Nanobody replacements against a peptidase M28 domain-containing protein

The nanobody covered a surface made of a short helix, several strands and nearby loops, with exposed hydrophobic side chains among charged ones. This surface belonged to a peptidase M28 domain-containing protein from a marine sediment metagenome.

Target sequence, possibly one domain of the protein: MTTKYILEGKTPKPVDNILEWGRWFETADRKVAYTKMWLDVNVSTVFLGLDHSFGRGTPILFETMIFGGKQDDYQERYHTWEEAEVGHKQACILSEGNFFEFLYTLLKVAFGPRAKKGD

Starting nanobody: QVQLQESGGGLVQPGGSLRLSCTASESIKHIYSEGWYRQISGKERELVARILSDGSGADYSDSVKGRFTITRDNTKNTVYLQMNSLKRGDTAVYYCNAFMATPDGTKGIWGQGTQVTVSS

Modelled complex:
Amino acid sequence: MTTKYILEGKTPKPVDNILEWGRWFETADRKVAYTKMWLDVNVSTVFLGLDHSFGRGTPILFETMIFGGKQDDYQERYHTWEEAEVGHKQACILSEGNFFEFLYTLLKVAFGPRAKKGD
Amino acid sequence: QVQLQESGGGLVQPGGSLRLSCTASESIKHIYSEGWYRQISGKERELVARILSDGSGADYSDSVKGRFTITRDNTKNTVYLQMNSLKRGDTAVYYCNAFMATPDGTKGIWGQGTQVTVSS
Repeated sequence: MTTKYILEGKTPKPVDNILEWGRWFETADRKVAYTKMWLDVNVSTVFLGLDHSFGRGTPILFETMIFGGKQDDYQERYHTWEEAEVGHKQACILSEGNFFEFLYTLLKVAFGPRAKKGD
Repeated sequence: QVQLQESGGGLVQPGGSLRLSCTASESIKHIYSEGWYRQISGKERELVARILSDGSGADYSDSVKGRFTITRDNTKNTVYLQMNSLKRGDTAVYYCNAFMATPDGTKGIWGQGTQVTVSS
């Protein structure tokens, strides 16, 4: 059962040797995509290097995270680089809601019938 | 900044046991794996054991297989290395390591090290 992977180009390759994997993992560029969004929100999609299914089916090797905003705990995982690219774009779309909500709140305060005191 | 604090090192006779602990200063949201390395005097640091962040798998160097066991307690943000049947050749400074996600990719963090001395 293989749980360790390295990335050659966009293709995950299994590795059995813990020392080889460890040296690669410490120095490798594992980034699929990174997008800086509005309001200090960041969307980051990376190759995990470890199979998060632990050999129980198709390896789960990629993950998107959102840092900041309402989706700060967001985590989605994928099997392939292509799925990860699609997932990254979907996470970016999801995170755009932070900006639109900010704008809506600003407009409600500025032009609403009445803002409650202390809100 | 997350910090790793090692403990449990000391002096032990050959054939004895020690349990090392590595506690993170806060819950680390996106850890991929944790591991133990050691540095034997006069040698480069080497990997001893590594565990997946969810506890679903562990790997060991050949020199410690069957004698050392790595485990994780998620409720305490702590990784353990149970070292049994210790040999003089296990004498080293043992370092805890974690690999975690950051907005820019991944980052490795290291503890300060704890001395294990196997001597009669």

All structures and outcomes were computed rather than measured, so every statement about binding is a prediction. Residues were numbered sequentially along each chain, not by an antibody scheme, and all replacements were in the binder.

The first candidate was Y32I/G57A/D104G. In CDR1, Y32 lay against target V46 and L48, while G57 in CDR2 grazed target F54 and D104 in CDR3 grazed target K31 and Y34. Predicted affinity stayed about level, and the starting sequence remained the working design. I32 kept only target L48 and A57 settled against F54, so a small loss and gain may have cancelled.

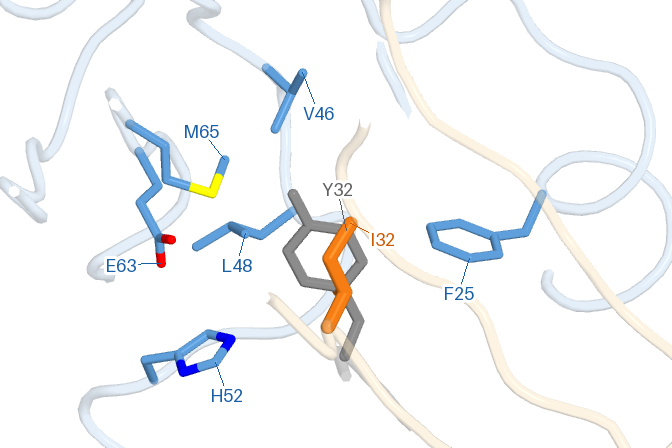
Y32I near target V46 and L48, with the old side chain gray, the new one orange and target residues blue. The close-ups each come from a single predicted structure, whose polar contacts are dashed; the description keeps to bonds found in a majority of the models.

Y32A removed the same ring from target V46 and L48. The modelled interaction hardly changed, and the replacement was not kept. A32 only brushed target H52, while framework Y37 gained contact with target E26. The ring at 32 seemed dispensable.

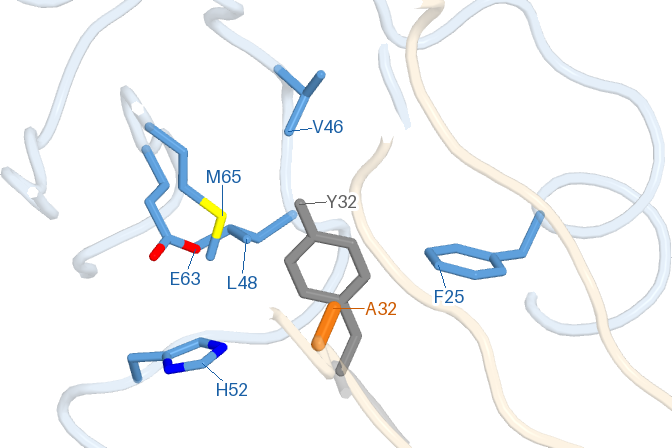
Y32A beside target V46, L48 and H52.

D54G/P103V changed a CDR2 aspartate that skimmed target H52 and a CDR3 proline resting on target F67. Predicted binding was similar, and neither was retained. G54 had no steady contact, and the V103 backbone hydrogen-bonded to target Y34.

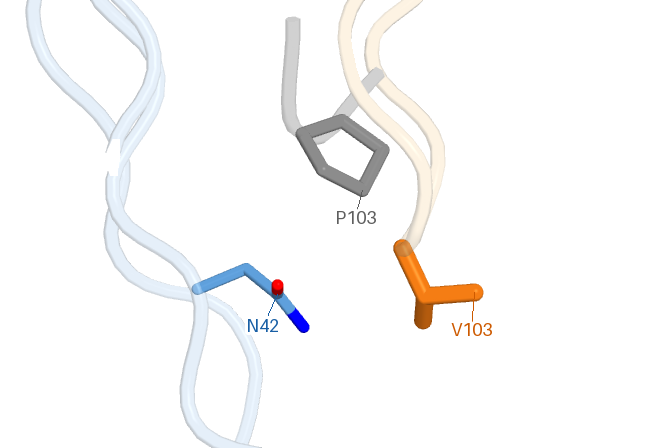
P103V near target N42, with the old binder laid onto the new pose.

Y32R put a positive charge in place of the ring on target V46 and L48. This was an equally good predicted binder, leaving the working design unchanged. R32 lay against target M65 and formed a salt bridge with E63, perhaps just repaying the lost hydrophobic contact.

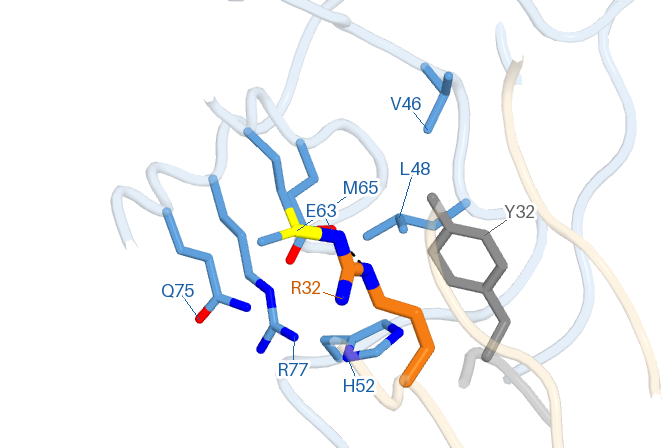
Y32R among target V46, L48, E63 and M65.

G55T/A101R replaced a CDR2 glycine without steady contacts and a CDR3 alanine that just reached target M65. Predicted affinity rose sharply, and this became the working design. R101 hydrogen-bonded to the backbone and side chain of target S44, lay across V46 and M65, and paired with E63. T55 only grazed target H52. Arginine's long stem and charged tip probably suited these mixed strands, although neither replacement was tested alone.

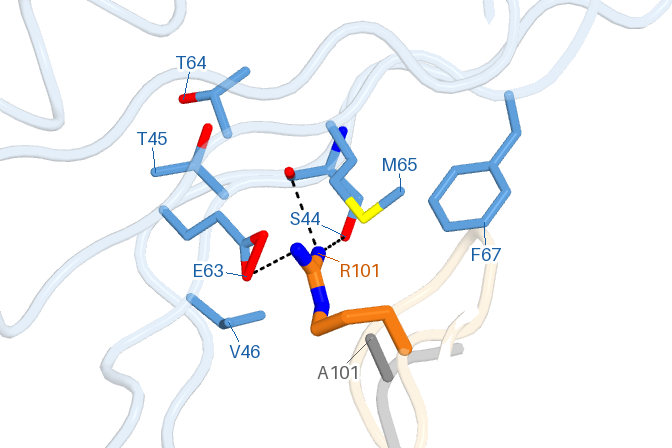
A101R with target S44, V46, E63 and M65.

L52I reshaped a CDR2 side chain sitting on target L50 and H52. The candidate was predicted to bind more tightly and was carried forward. I52 kept both contacts and added target F54, while binder Y32 gained target H52. Branching nearer the backbone apparently fitted this loop better.

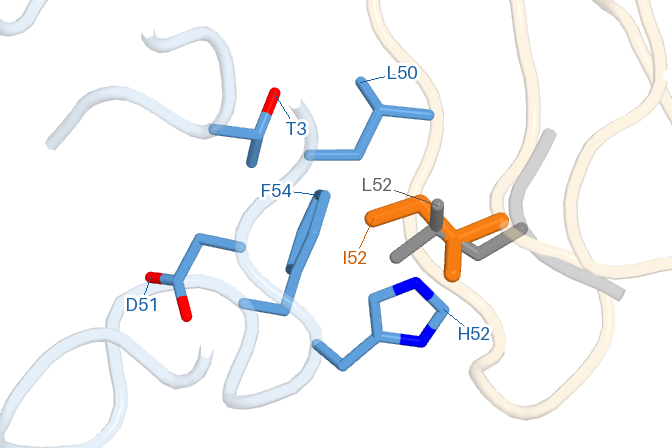
L52I beside target L50, H52 and F54.

R101K/P103D/T106L altered CDR3, where R101 joined target S44 to E63, P103 touched target N42, S44 and F67, and T106 met target R30 and V46. The modelled interaction became far weaker, and the candidate was dropped. K101 kept the salt bridge but lost the bonds to target S44 and sat near the like charge of R77. D103 hydrogen-bonded to target N42, and L106 lost the hydrogen bond to target R30 and rested on F25. Lost hydrogen bonds and repulsion may both have contributed.

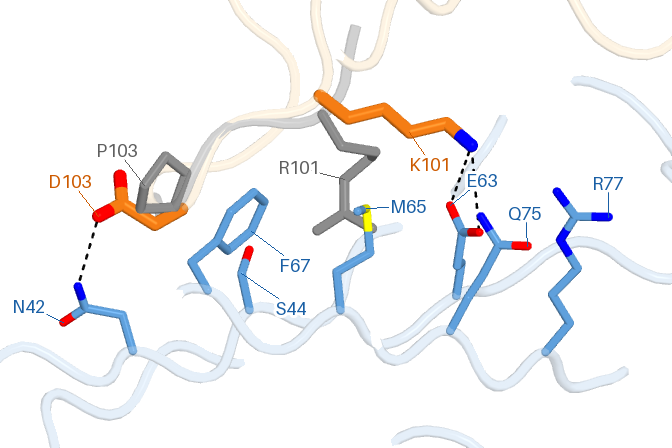
R101K/P103D among target N42, S44, E63 and R77.

Y32K/R50Y/P103R/G108N spanned all three CDRs. Y32 lay on target F25, L48 and H52, R50 on target W21 and L50, and P103 on target N42 and F67, while G108 had no steady partner. Predicted affinity rose, and all four entered the working design. K32 paired with target E63 and hydrogen-bonded to Q75, though close to R77. Y50 hydrogen-bonded to target T3 and touched K4, I18 and L50. R103 kept target F67 and added a salt bridge and hydrogen bond with D40, while N108 made only glancing contacts. The new charge pairs plausibly helped, but their shares could not be separated.

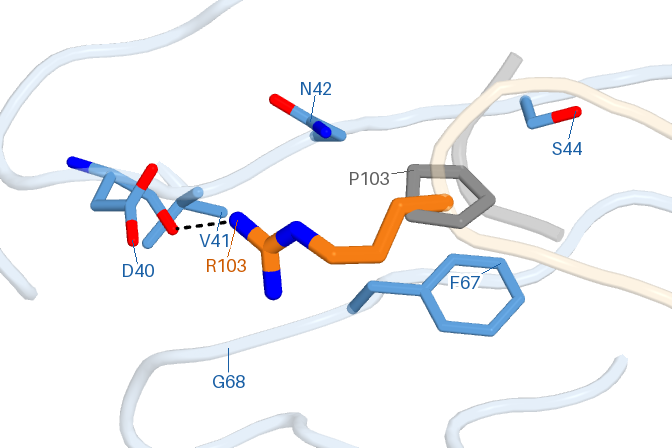
P103R with target D40, N42 and F67.

In Y50D/F99L/T106N, the outgoing Y50 touched target T3, K4, I18 and L50, F99 in CDR3 touched target F25 and R30, and T106 touched target R30 and V46. The result was a poorer predicted binder and was set aside. D50 held only a salt bridge to target K4, and both L99 and N106 lost target R30. The charge pair probably could not make up for the reduced packing.

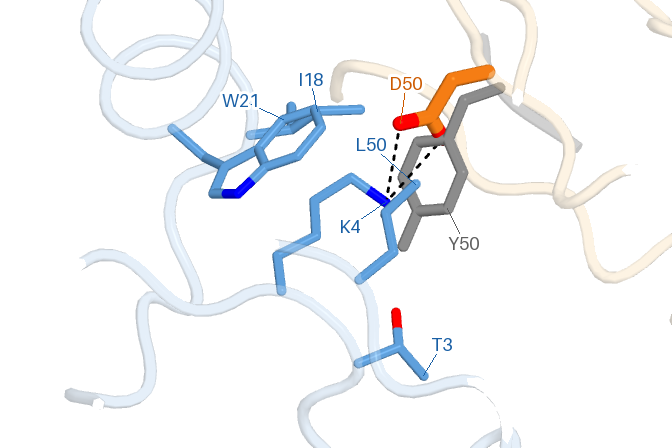
Y50D near target T3, K4, I18 and L50.

D54R/D59R/R101V/N108E changed the binder's charges. D54 had paired with target R77, D59 with target K4 and R101 with target E63, while N108 brushed target F25, E26 and R30. Predicted affinity fell steeply, and nothing was kept. The binder could not be placed reliably, so its new contacts were unknown. Setting arginines opposite positive target residues was one plausible cause.

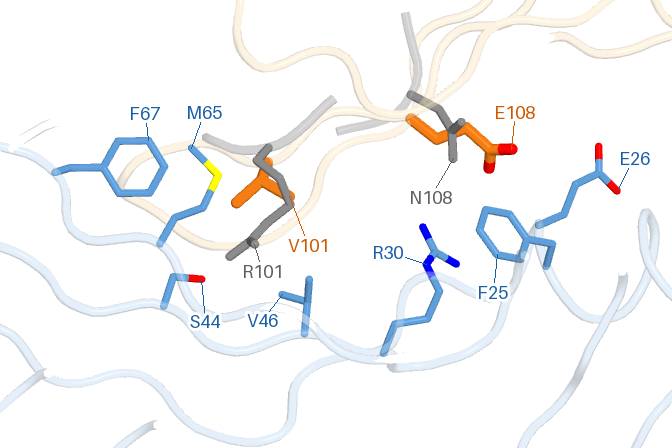
R101V/N108E with target E26, R30, S44 and M65.

D104G by itself removed a side chain that only skimmed target Y34. Predicted binding held steady, and the aspartate stayed. G104 also skimmed that tyrosine, and binder R103 lost its backbone bond to target N42. Position 104 appeared peripheral.

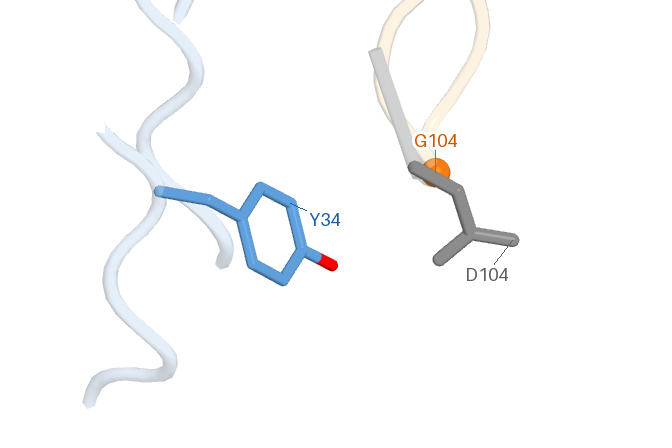
D104G beside target Y34.

S33A/G57H/A58V/R101T replaced S33, lightly touching target F25 and L50, G57 and A58, both at the edge of target F54, and the arginine spanning target S44 to E63. The modelled interaction was about as strong as before, and the working design stood. T101 lost the polar bonds but lay on target M65 and F67, H57 reached target T3, and binder K32, D54 and T55 gained packing. These gains may have compensated; either way, R101 was not indispensable in this combination.

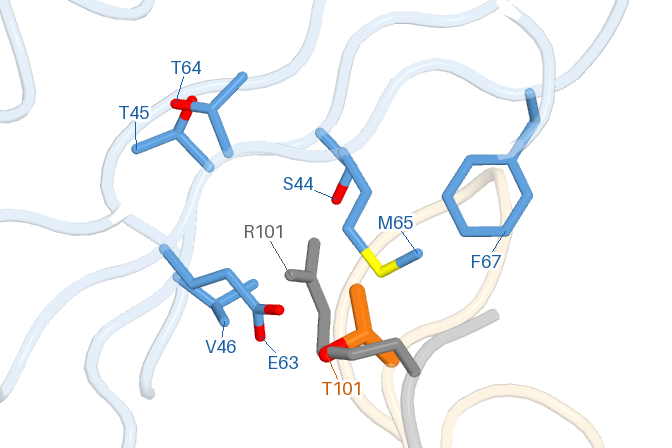
R101T among target S44, E63, M65 and F67.

K32E/T55R/F99L/G105E reversed the charge paired with target E63. It also replaced T55 on target F54, F99 on target F25 and R30, and G105 near target S44. This candidate was predicted to bind far more weakly and was discarded. E32 paired with target R30 but sat close to E63, R55 approached target R77, L99 kept only target F25, and E105 had no steady partner. The like-charge encounters were likely contributors.

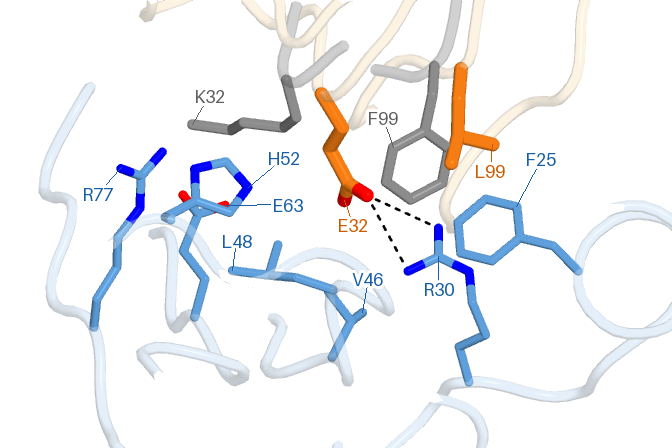
K32E/F99L with target F25, R30, E63 and R77.

H30Y/D104G changed a CDR1 histidine that touched target M65 and hydrogen-bonded to D73, along with the aspartate near target Y34. Predicted affinity barely moved, and the pair was not adopted. Y30 reproduced the histidine's contacts, suggesting that either ring could serve.

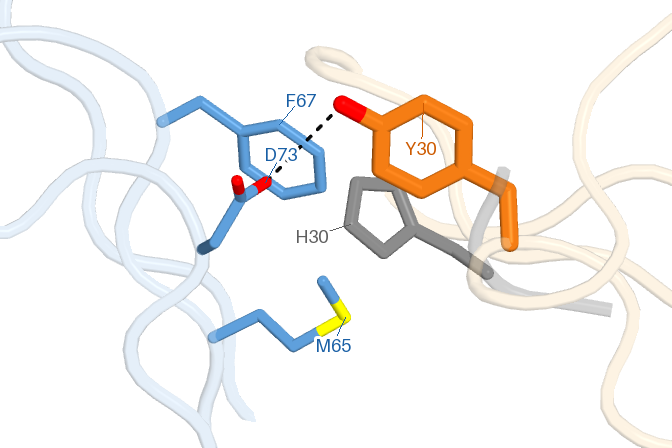
H30Y near target M65, F67 and D73.

H30Y/Y50R/T106S repeated that histidine replacement, restored arginine where Y50 met target T3, K4, I18 and L50, and trimmed the threonine on target R30 and V46. The modelled interaction got stronger, making this the working design. Y30 lay on target M65 and F67 without the D73 bond, R50 covered target W21, F25 and L50, and S106 only grazed target V46. Binder D59 and F99 also gained packing. Arginine lying against aromatic rings may have helped, though its effect was not isolated.

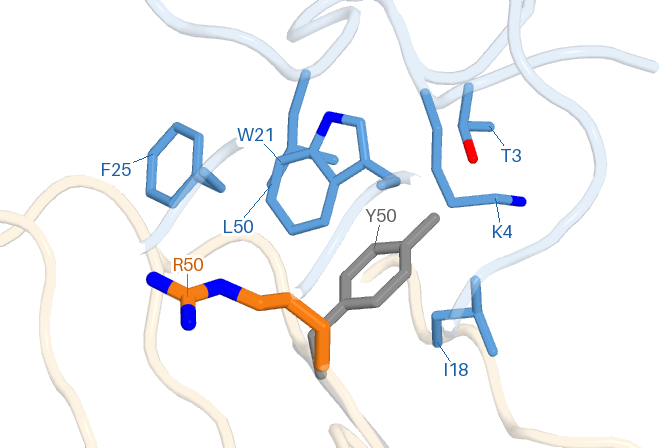
Y50R among target K4, W21, F25 and L50.

R50L removed the charge from the side chain on target W21, F25 and L50. Predicted binding was essentially unchanged, and arginine was retained. The leucine touched target K4, I18, W21 and L50, suggesting that nonpolar coverage mattered more here than positive charge.

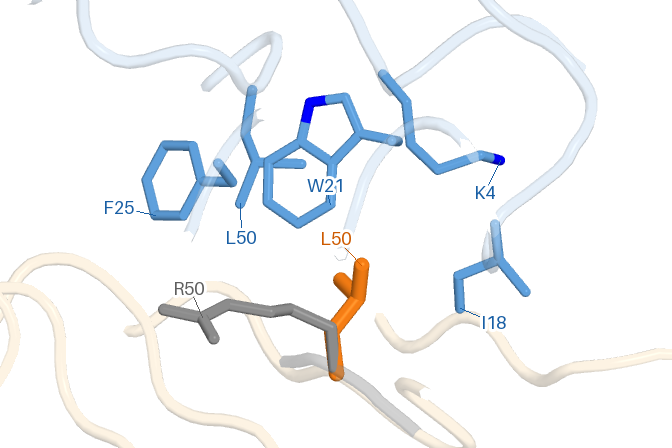
R50L with target K4, I18, W21, F25 and L50.

The best design overall carried H30Y/Y32K/L52I/G55T/A101R/P103R/T106S/G108N. It was a far better predicted binder than the start, with a confidently modelled interface.

Final nanobody: QVQLQESGGGLVQPGGSLRLSCTASESIKYIKSEGWYRQISGKERELVARIISDTSGADYSDSVKGRFTITRDNTKNTVYLQMNSLKRGDTAVYYCNAFMRTRDGSKNIWGQGTQVTVSS

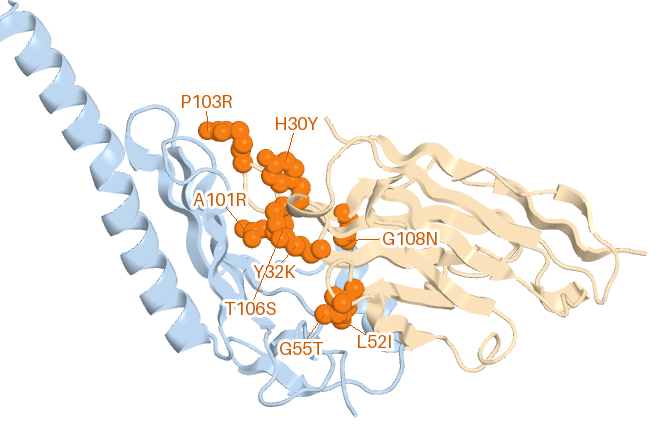
The whole final complex, with the target pale blue, the binder pale orange and side chains that differ from the start as orange spheres.

Along the target's strands and the adjoining loop, the predictions favored long, positive binder side chains: K32 and R101 at target E63, and R103 at target D40. Each arrived with other replacements, and threonine was tolerated at 101 in one combination. Packing was supplied by a ring at binder 30 over target M65 and F67, isoleucine at 52 against target L50 and H52, and phenylalanine at 99 against target F25 and R30. Binder position 50 accepted arginine, leucine or tyrosine, all with substantial nonpolar surface, while framework Y37, R45 and L47 covered the target helix.

The predictions also favored keeping binder D54 and D59 opposite target R77 and K4. The changes to avoid, all inferred from combined replacements, were positive charges at binder 54, 55 or 59, acidic residues at 32, 50 or 103, and loss of the ring at 99.